Designing a nanobody against a pyrimidine/purine nucleoside phosphorylase

The target is the pyrimidine/purine nucleoside phosphorylase from Nitrosomonadales: MSQFDNVSVVKKANVFFDGKCVSHSVLFPDGTRKTVGVIMPGSQLTFNIDAPELMEITSGTCQVKIAGDTAAKTYTAGMQFNVAANSSFEIHAQDAVNYVCSFG

The starting nanobody, numbered sequentially along its chain, is: QVQLAESGGGLVQPGGSLRLSCSASGGIFSDYIIGWYRQAPGKQRELVASIDAGGSGDTNYADSVKGRFTISRDNVEKRVYLEMNNLKPEDTAVYYCNAEGPFTEYWGQGTQVTVSS

In silico complex, binder last:
């Protein structure tokens, strides 16, 4: 089981998409931030991206189509994908999809 | 791209009231956390109030405005309001509307609020 050590967690959750995407910000000693979140089962969401990011799937099964790709790909726990700045991705969560998002 | 526009700013006497409005175009307003920020001359921009995109629309307020300001949202009209009551000179600032998604955010151009006798 992986975990973050020596971090601060923002107690109030970030709630997006009418409750379909919920995350907490995690603050690291070096001043960087990540988010740890859940996308609810059955959700079909489009995420717009300002800065480049790495999405790591930690639980669940989803299909992800990054803007510009010809087809969606299936992701499960342990898999990850990068999204470029000023881009987007679509995600279909088959069950509760847990993720970690790293920025930059 | 979401575009945000603020209105309702102006000059008001201490103790008075104003209602700011933020309208959105080009996106799904109900998906975002909406916030009001303010920036006074020579000071950092600060959060005034926010309203989450959950079903309940949970709100958050800066301590300095609790009990005086109320944020509300109308997803049908794609507007967010800031009702400002019992205004004080220290509330003088440019007020900005902000829409925050998980990985992106948008800002309005700002509206000036001046509280002065």
């Amino acid at each position: 089981m992986s975990q973050f050590d020596n971090v601060s967690v923002v107690k109030k959750a970030n709630v997006f998409f009418d409750g379909k995407c919920v995350s907490h910000s995690v603050l690291f000693p070096d001043g960087t931030r990540k988010t740890v979140g859940v996308i609810m089962p059955g959700s079909q969401l489009t995420f717009n991206i300002d800065a480049p990011e790495l999405m790591e799937i930690t639980s669940g099964t989803c299909q992800v189509k990054i803007a510009g790709d010809t087809a969606a790909k299936t992701y499960t726990a342990g898999m990850q994908f990068n999204v470029a700045a000023n881009s987007s991705f679509e995600i279909h969560a088959q069950d509760a999809v847990n993720y970690v998002c790293s920025f930059g | 791209q979401v575009q945000l526009a603020e209105s309702g700013g102006g000059l008001v006497q201490p103790g008075g009231s104003l209602r700011l409005s933020c309208s959105a175009s080009g996106g799904i307003f109900s998906d975002y956390i909406i916030g009001w920020y303010r920036q006074a001359p020579g000071k950092q921009r600060e959060l005034v109030a926010s309203i989450d995109a959950g079903g309940s629309g949970d709100t958050n307020y800066a301590d300095s405005v609790k009990g005086r300001f109320t944020i509300s949202r109308d997803n049908v009209e794609k507007r967010v309001y800031l009702e400002m009551n019992n205004l004080k000179p220290e509330d003088t600032a440019v007020y900005y509307c902000n829409a925050e998604g998980p990985f992106t955010e948008y800002w309005g151009q700002g509206t000036q609020v001046t509280v002065s006798s």

All structures and binding effects here are computed, so experiments might tell a different story.

What happens with Ser30Tyr+Glu100Leu? The binder's Ser30, in CDR1, only grazes target Asp18, and its Glu100, in CDR3, grazes target Phe16. By the model, this design is far more likely to bind, and it becomes the baseline for the next step. Tyr30 finds no lasting partner, while Leu100 rests against the target's Arg33 and Phe103. The binder shifts, giving up its Asp31 contacts with target Phe17 and bringing framework residues Tyr37, Gln44 and Leu47 to target Arg33, Pro29 and Val10, respectively. Leucine may suit the aromatic ring and the arginine's hydrocarbon stem, though the two replacements share the credit.

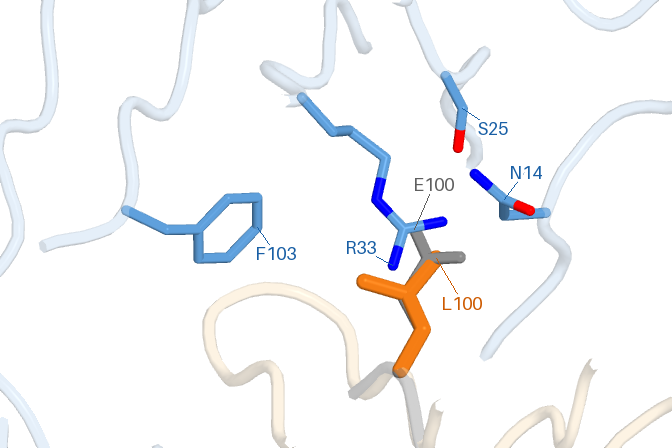
Glu100Leu near target Asn14, Ser25, Arg33 and Phe103, with the old binder laid onto the new pose, the old side chain gray, the new one orange and the target's residues blue. The close-ups each come from a single predicted structure, whose polar contacts are dashed; the text follows the consensus of the predictions, so the two can differ.

How does Asp31Lys+Ile33Tyr fare in CDR1, where Asp31 brushes target Phe16 and Ile33 lies against target Asn14 and Phe16? The model finds binding about as likely as before, so the baseline stays. Lys31 remains peripheral, and Tyr33 keeps the isoleucine's partners while hydrogen bonding to the backbone of target Val15. The binder also gains contacts with target Lys12 and Thr35 but loses its Asp52 salt bridge to Lys12, so gains and losses may cancel.

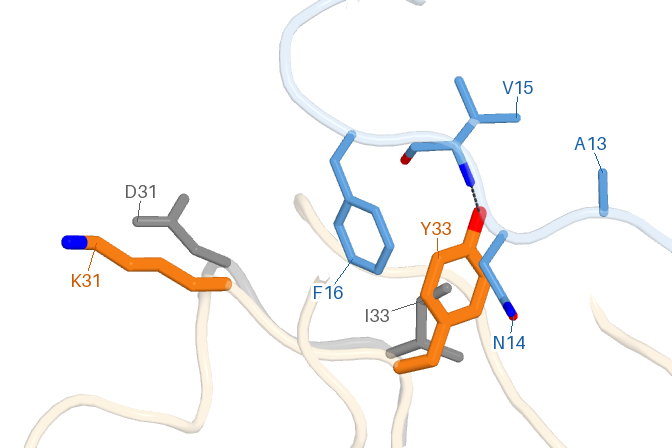
Ile33Tyr and Asp31Lys beside target Ala13, Asn14, Val15 and Phe16.

What about Glu105Asp, which shortens a CDR3 residue that forms a salt bridge with target Arg33 and touches target Phe103? Binding becomes less likely, by the model. Asp105 keeps both interactions, but the binder's Leu100 loses target Phe103. Perhaps the shorter acid reaches the arginine only by displacing the loop.

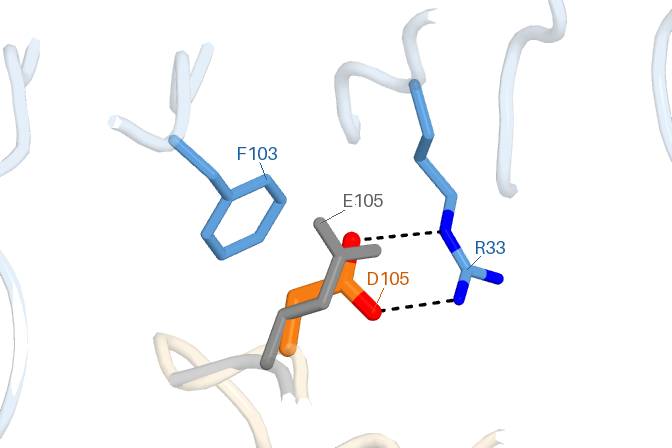
Glu105Asp with target Arg33 and Phe103.

Now take Leu100His+Thr104Tyr. What follows when CDR3 changes both the leucine against target Arg33 and Phe103 and the threonine against target Ile49? The model rates this design far less likely to bind and cannot place it reliably. A polar ring at 100 or extra bulk at 104 could be responsible.

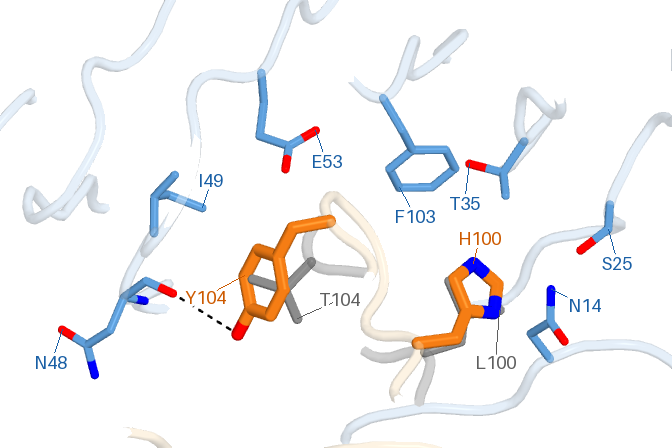
Leu100His and Thr104Tyr among target Asn14, Ser25, Thr35, Asn48, Ile49, Glu53 and Phe103.

Gly101, in CDR3, only skims target Phe16, so what does Gly101Val do? It leaves the binder less likely to bind, by the model. Valine comes no more firmly against Phe16, although neighboring Pro102 gains target Cys21. The loop may depend on backbone angles that glycine adopts most easily.

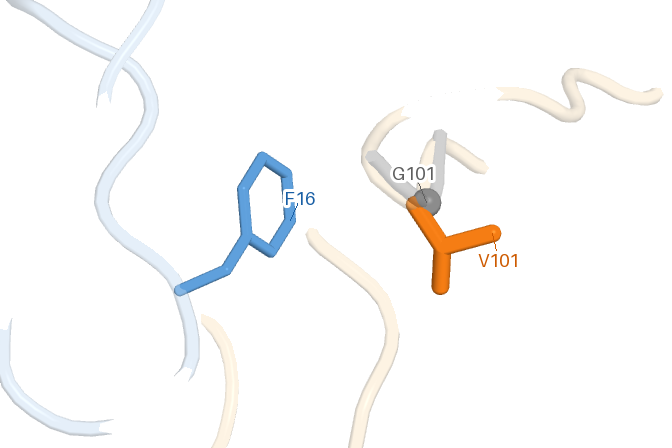
Gly101Val next to target Phe16.

And if that glycine changes together with the leucine touching target Arg33 and Phe103, as in Leu100Ile+Gly101Leu? The predicted chance of binding falls sharply, and no dependable arrangement emerges. Both new residues are hydrophobic, so the trouble may be shape: isoleucine branches close to the backbone, and leucine removes glycine's freedom.

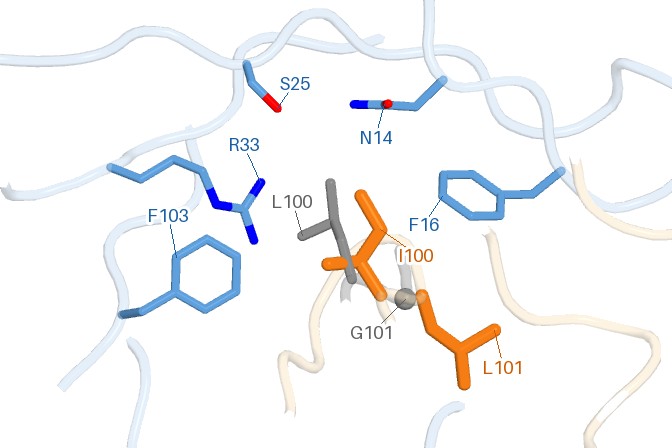
Leu100Ile and Gly101Leu near target Asn14, Phe16, Ser25, Arg33 and Phe103.

What does Leu100Lys alone do at that spot against target Arg33 and Phe103? By the model, the variant is far less likely to bind, and its position on the target is uncertain. Lysine would put a positive charge beside the arginine, plausibly adding repulsion where leucine offers a snug nonpolar fit.

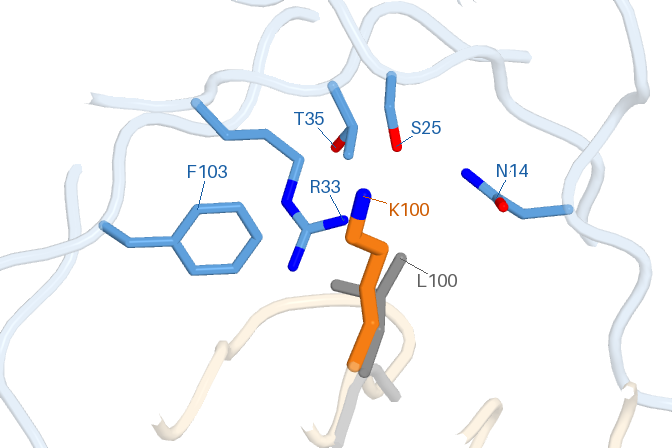
Leu100Lys, with the variant laid onto the earlier design's pose, near target Asn14, Ser25, Arg33, Thr35 and Phe103.

The binder has its own Phe103, in CDR3, nestled among target Phe47, Met55, Phe89, Tyr99 and Cys101. How does Phe103Met compare? This design is more likely to bind, by the model, and becomes the baseline. Methionine keeps those partners except Phe89, while the binder's Leu100 lets go of target Phe103 and now lies against Asn14 and Arg33. A flexible hydrophobic chain may settle into this pocket more comfortably than a rigid ring.

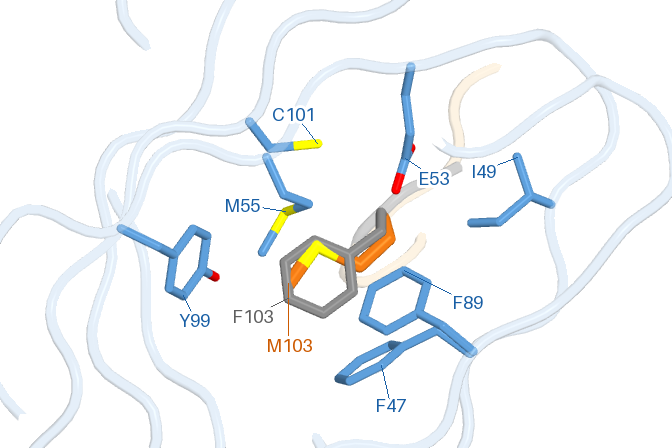
Phe103Met among target Phe47, Ile49, Glu53, Met55, Phe89, Tyr99 and Cys101.

What comes of Asn98Trp, at a CDR3 residue that hydrogen bonds to target Arg33? The model makes binding far less likely. Tryptophan leans on the arginine without that bond, and the binder's Tyr37, Gln44 and Leu100 lose target Leu27, Pro29 and Arg33, respectively. The large ring probably wedges the surfaces apart.

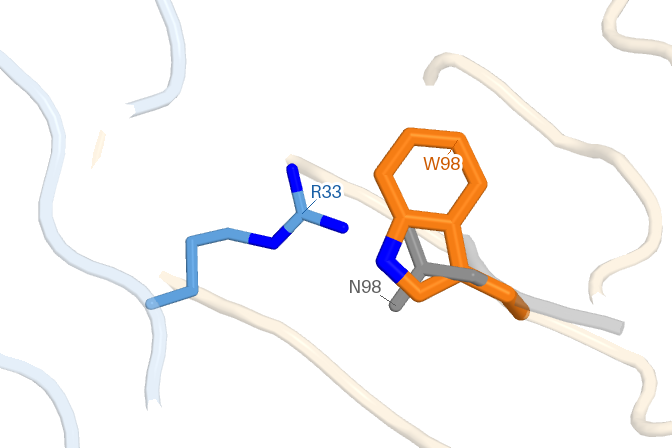
Asn98Trp beside target Arg33.

Return to the binder's Glu105, paired with target Arg33 and touching target Phe103. What is the effect of Glu105Ala? The result is a design far less likely to bind, by the model. Alanine still touches Phe103, but the salt bridge is gone and Leu100 also loses Arg33. Alongside the milder setback with aspartate, this suggests that charge matters most here and length matters too.

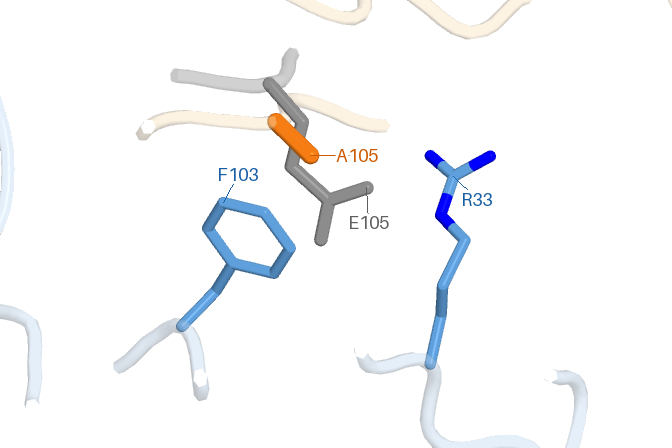
Glu105Ala with target Arg33 and Phe103.

How about Leu100Gln+Tyr106Trp? In CDR3, Leu100 sits against target Asn14 and Arg33, while Tyr106 lies on target Asp50 and hydrogen bonds to it. Binding is far less likely according to the model, which finds no convincing placement. Glutamine makes position 100 polar and tryptophan lacks tyrosine's hydroxyl, and either could matter.

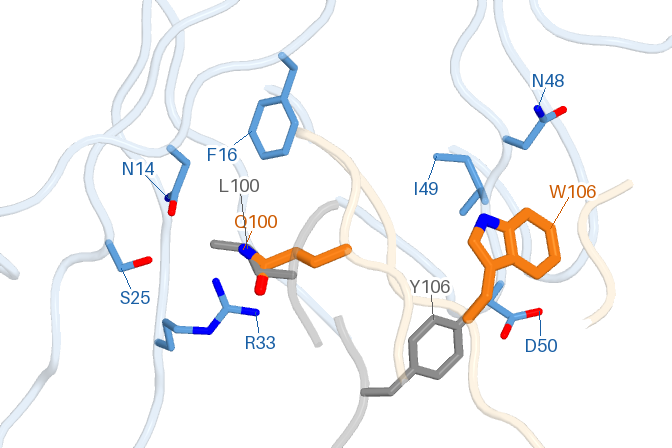
Leu100Gln and Tyr106Trp near target Asn14, Phe16, Ser25, Arg33, Asn48, Ile49 and Asp50.

What does Asp31Asn do to a CDR1 residue that hardly reaches target Phe16? By the model, it makes binding less likely. Asparagine is just as peripheral, and the binder's Leu100 loses target Asn14. These contacts offer no clear explanation.

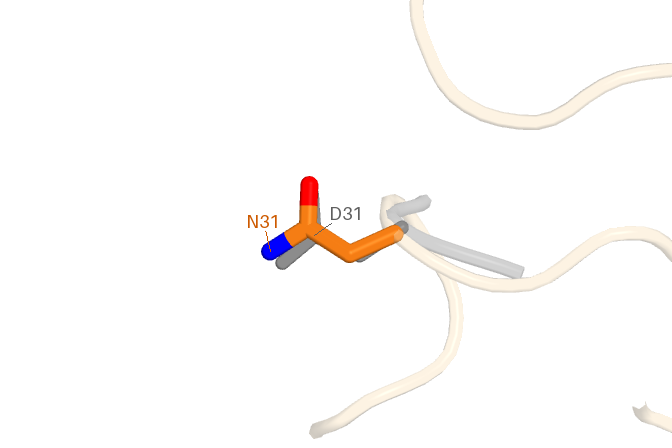
Asp31Asn, with no target residue close enough to be drawn.

Consider Pro102Gln+Met103Ile in CDR3. The proline lies against target Phe16, Phe17 and Phe47, and the methionine against target Phe47, Met55, Tyr99 and Cys101, so where does this step lead? The model judges the design far less likely to bind. Gln102 keeps the proline's partners, Ile103 trades Met55 and Tyr99 for Ile49 and Phe89, and Leu100 swaps target Asn14 for target Phe103. Lost proline rigidity or a poorer pocket fit might be the cause.

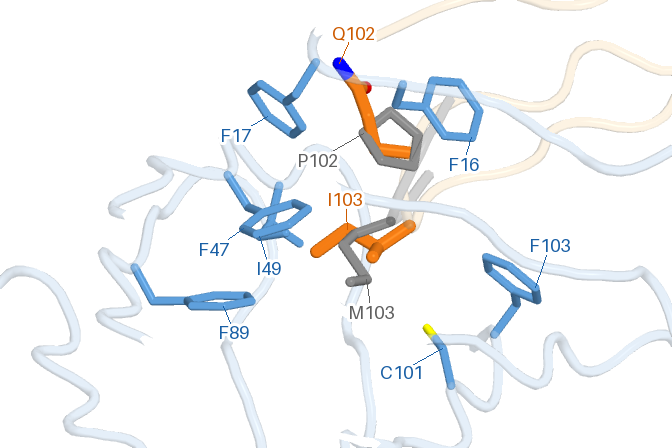
Met103Ile and Pro102Gln among target Phe16, Phe17, Phe47, Ile49, Phe89, Cys101 and Phe103.

What if Gly101Trp puts a large ring where the binder's glycine merely brushes target Phe16? The variant is less likely to bind, by the model. Yet tryptophan settles against target Phe16 and Phe17, Met103 reaches target Phe89, and Thr104 hydrogen bonds to the backbone of target Asn48. As with valine, the added contact may not repay the loss of glycine's flexibility.

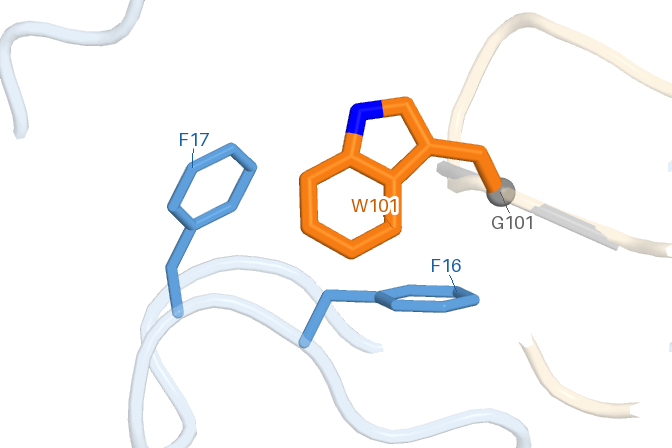
Gly101Trp beside target Phe16 and Phe17.

Over in CDR2, Asp52 forms a salt bridge with target Lys12. How does Asp52Val fare? The modelled likelihood of binding drops. Valine makes no consistent contact with the target, and the missing charge pair is the likely reason.

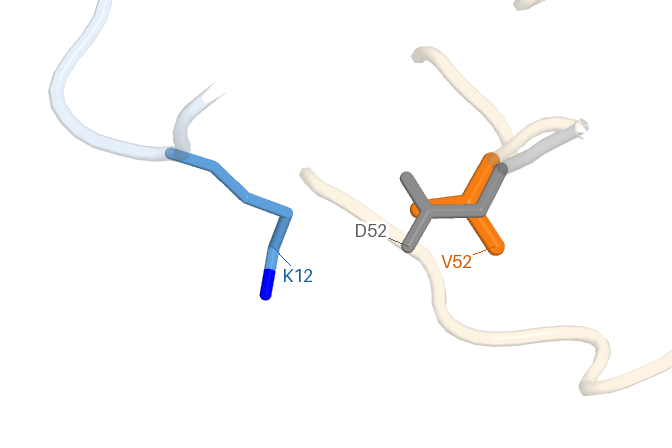
Asp52Val near target Lys12.

What about Asp52Asn+Pro102Ala, which changes both that partner of target Lys12 and the proline against target Phe16, Phe17 and Phe47? This design is less likely to bind, by the model. Asn52 only grazes target Lys12 and Ala13, and Ala102 no longer reaches Phe17. Both the lost charge and the reduced nonpolar contact may contribute.

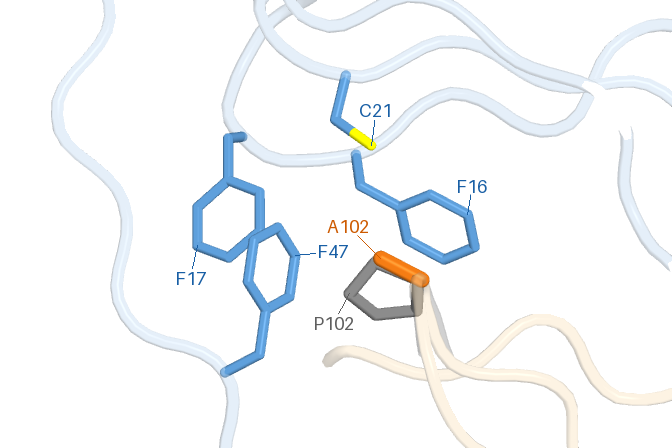
Pro102Ala among target Phe16, Phe17, Cys21 and Phe47.

And Asp31Ile+Asp52Tyr, replacing the aspartate that skims target Phe16 and the one paired with target Lys12? The model rates binding less likely, and the baseline stands. Ile31 stays peripheral, while Tyr52 lies against target Lys12 and Ala13 and hydrogen bonds to the Ala13 backbone. These contacts may not make up for the salt bridge, though the replacement at 31 could also count.

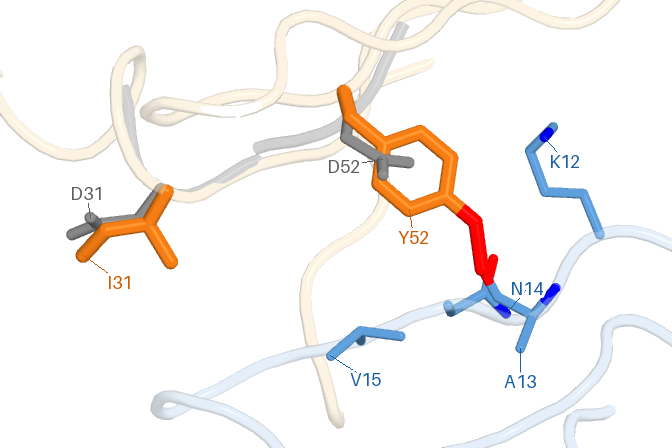
Asp52Tyr and Asp31Ile near target Lys12, Ala13, Asn14 and Val15.

What happens with Leu100Asp+Gly101Tyr, where the leucine touches target Asn14 and Arg33 and the glycine brushes target Phe16? By the model, binding becomes far less likely, with no trustworthy placement. An acid near Arg33 might seem attractive, but it sacrifices leucine's nonpolar surface, and tyrosine may constrain the loop.

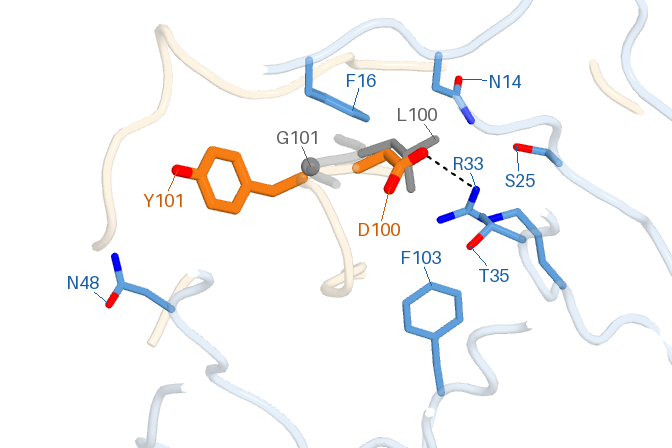
Leu100Asp and Gly101Tyr among target Asn14, Phe16, Ser25, Arg33, Thr35, Asn48 and Phe103.

The best design overall carries Ser30Tyr+Glu100Leu+Phe103Met. By the model it is far more likely to bind than the starting nanobody, though its predicted interface is only moderately certain.

Its sequence is: QVQLAESGGGLVQPGGSLRLSCSASGGIFYDYIIGWYRQAPGKQRELVASIDAGGSGDTNYADSVKGRFTISRDNVEKRVYLEMNNLKPEDTAVYYCNALGPMTEYWGQGTQVTVSS

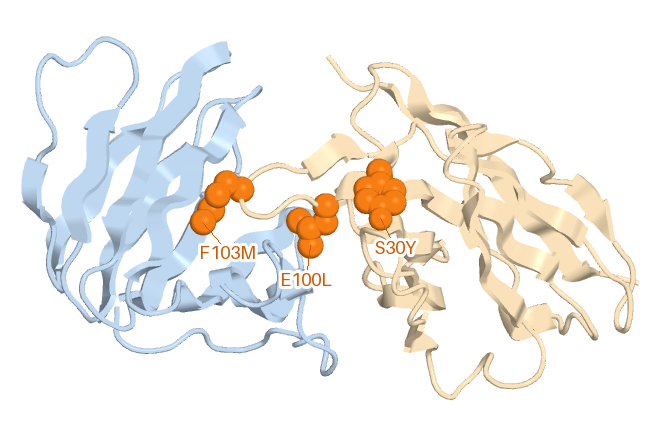
The whole final complex, with the target pale blue, the binder pale orange and the side chains that differ from the start as orange spheres.

So what does this target want from a binder? The predictions favor a CDR3 that fits hydrophobic side chains to the target's strands: leucine at 100 against Asn14 and Arg33, proline at 102 against Phe16, Phe17 and Phe47, and methionine at 103 among Phe47, Met55, Tyr99 and Cys101. They favor glycine at 101, even over residues that add contact. The evidence for proline comes only from paired replacements.

They also favor polar partners for the target's charges. Target Arg33 takes a long acid, Glu105, and hydrogen bonds from the compact Asn98 and from Tyr37. Target Lys12 pairs with the binder's Asp52 and Asp58, and target Asp50 with its Tyr106. The binder's Ile33, Gln44, Leu47, Asn60 and Thr104 complete the modelled interface, though none is tested alone.

What the predictions discourage is replacing Leu100, notably with a positive charge, adding bulk at 98 or 101, shortening or removing the acid at 105, and neutralizing Asp52 or, for less clear reasons, Asp31. Extra contacts alone are a poor guide to predicted binding on this surface.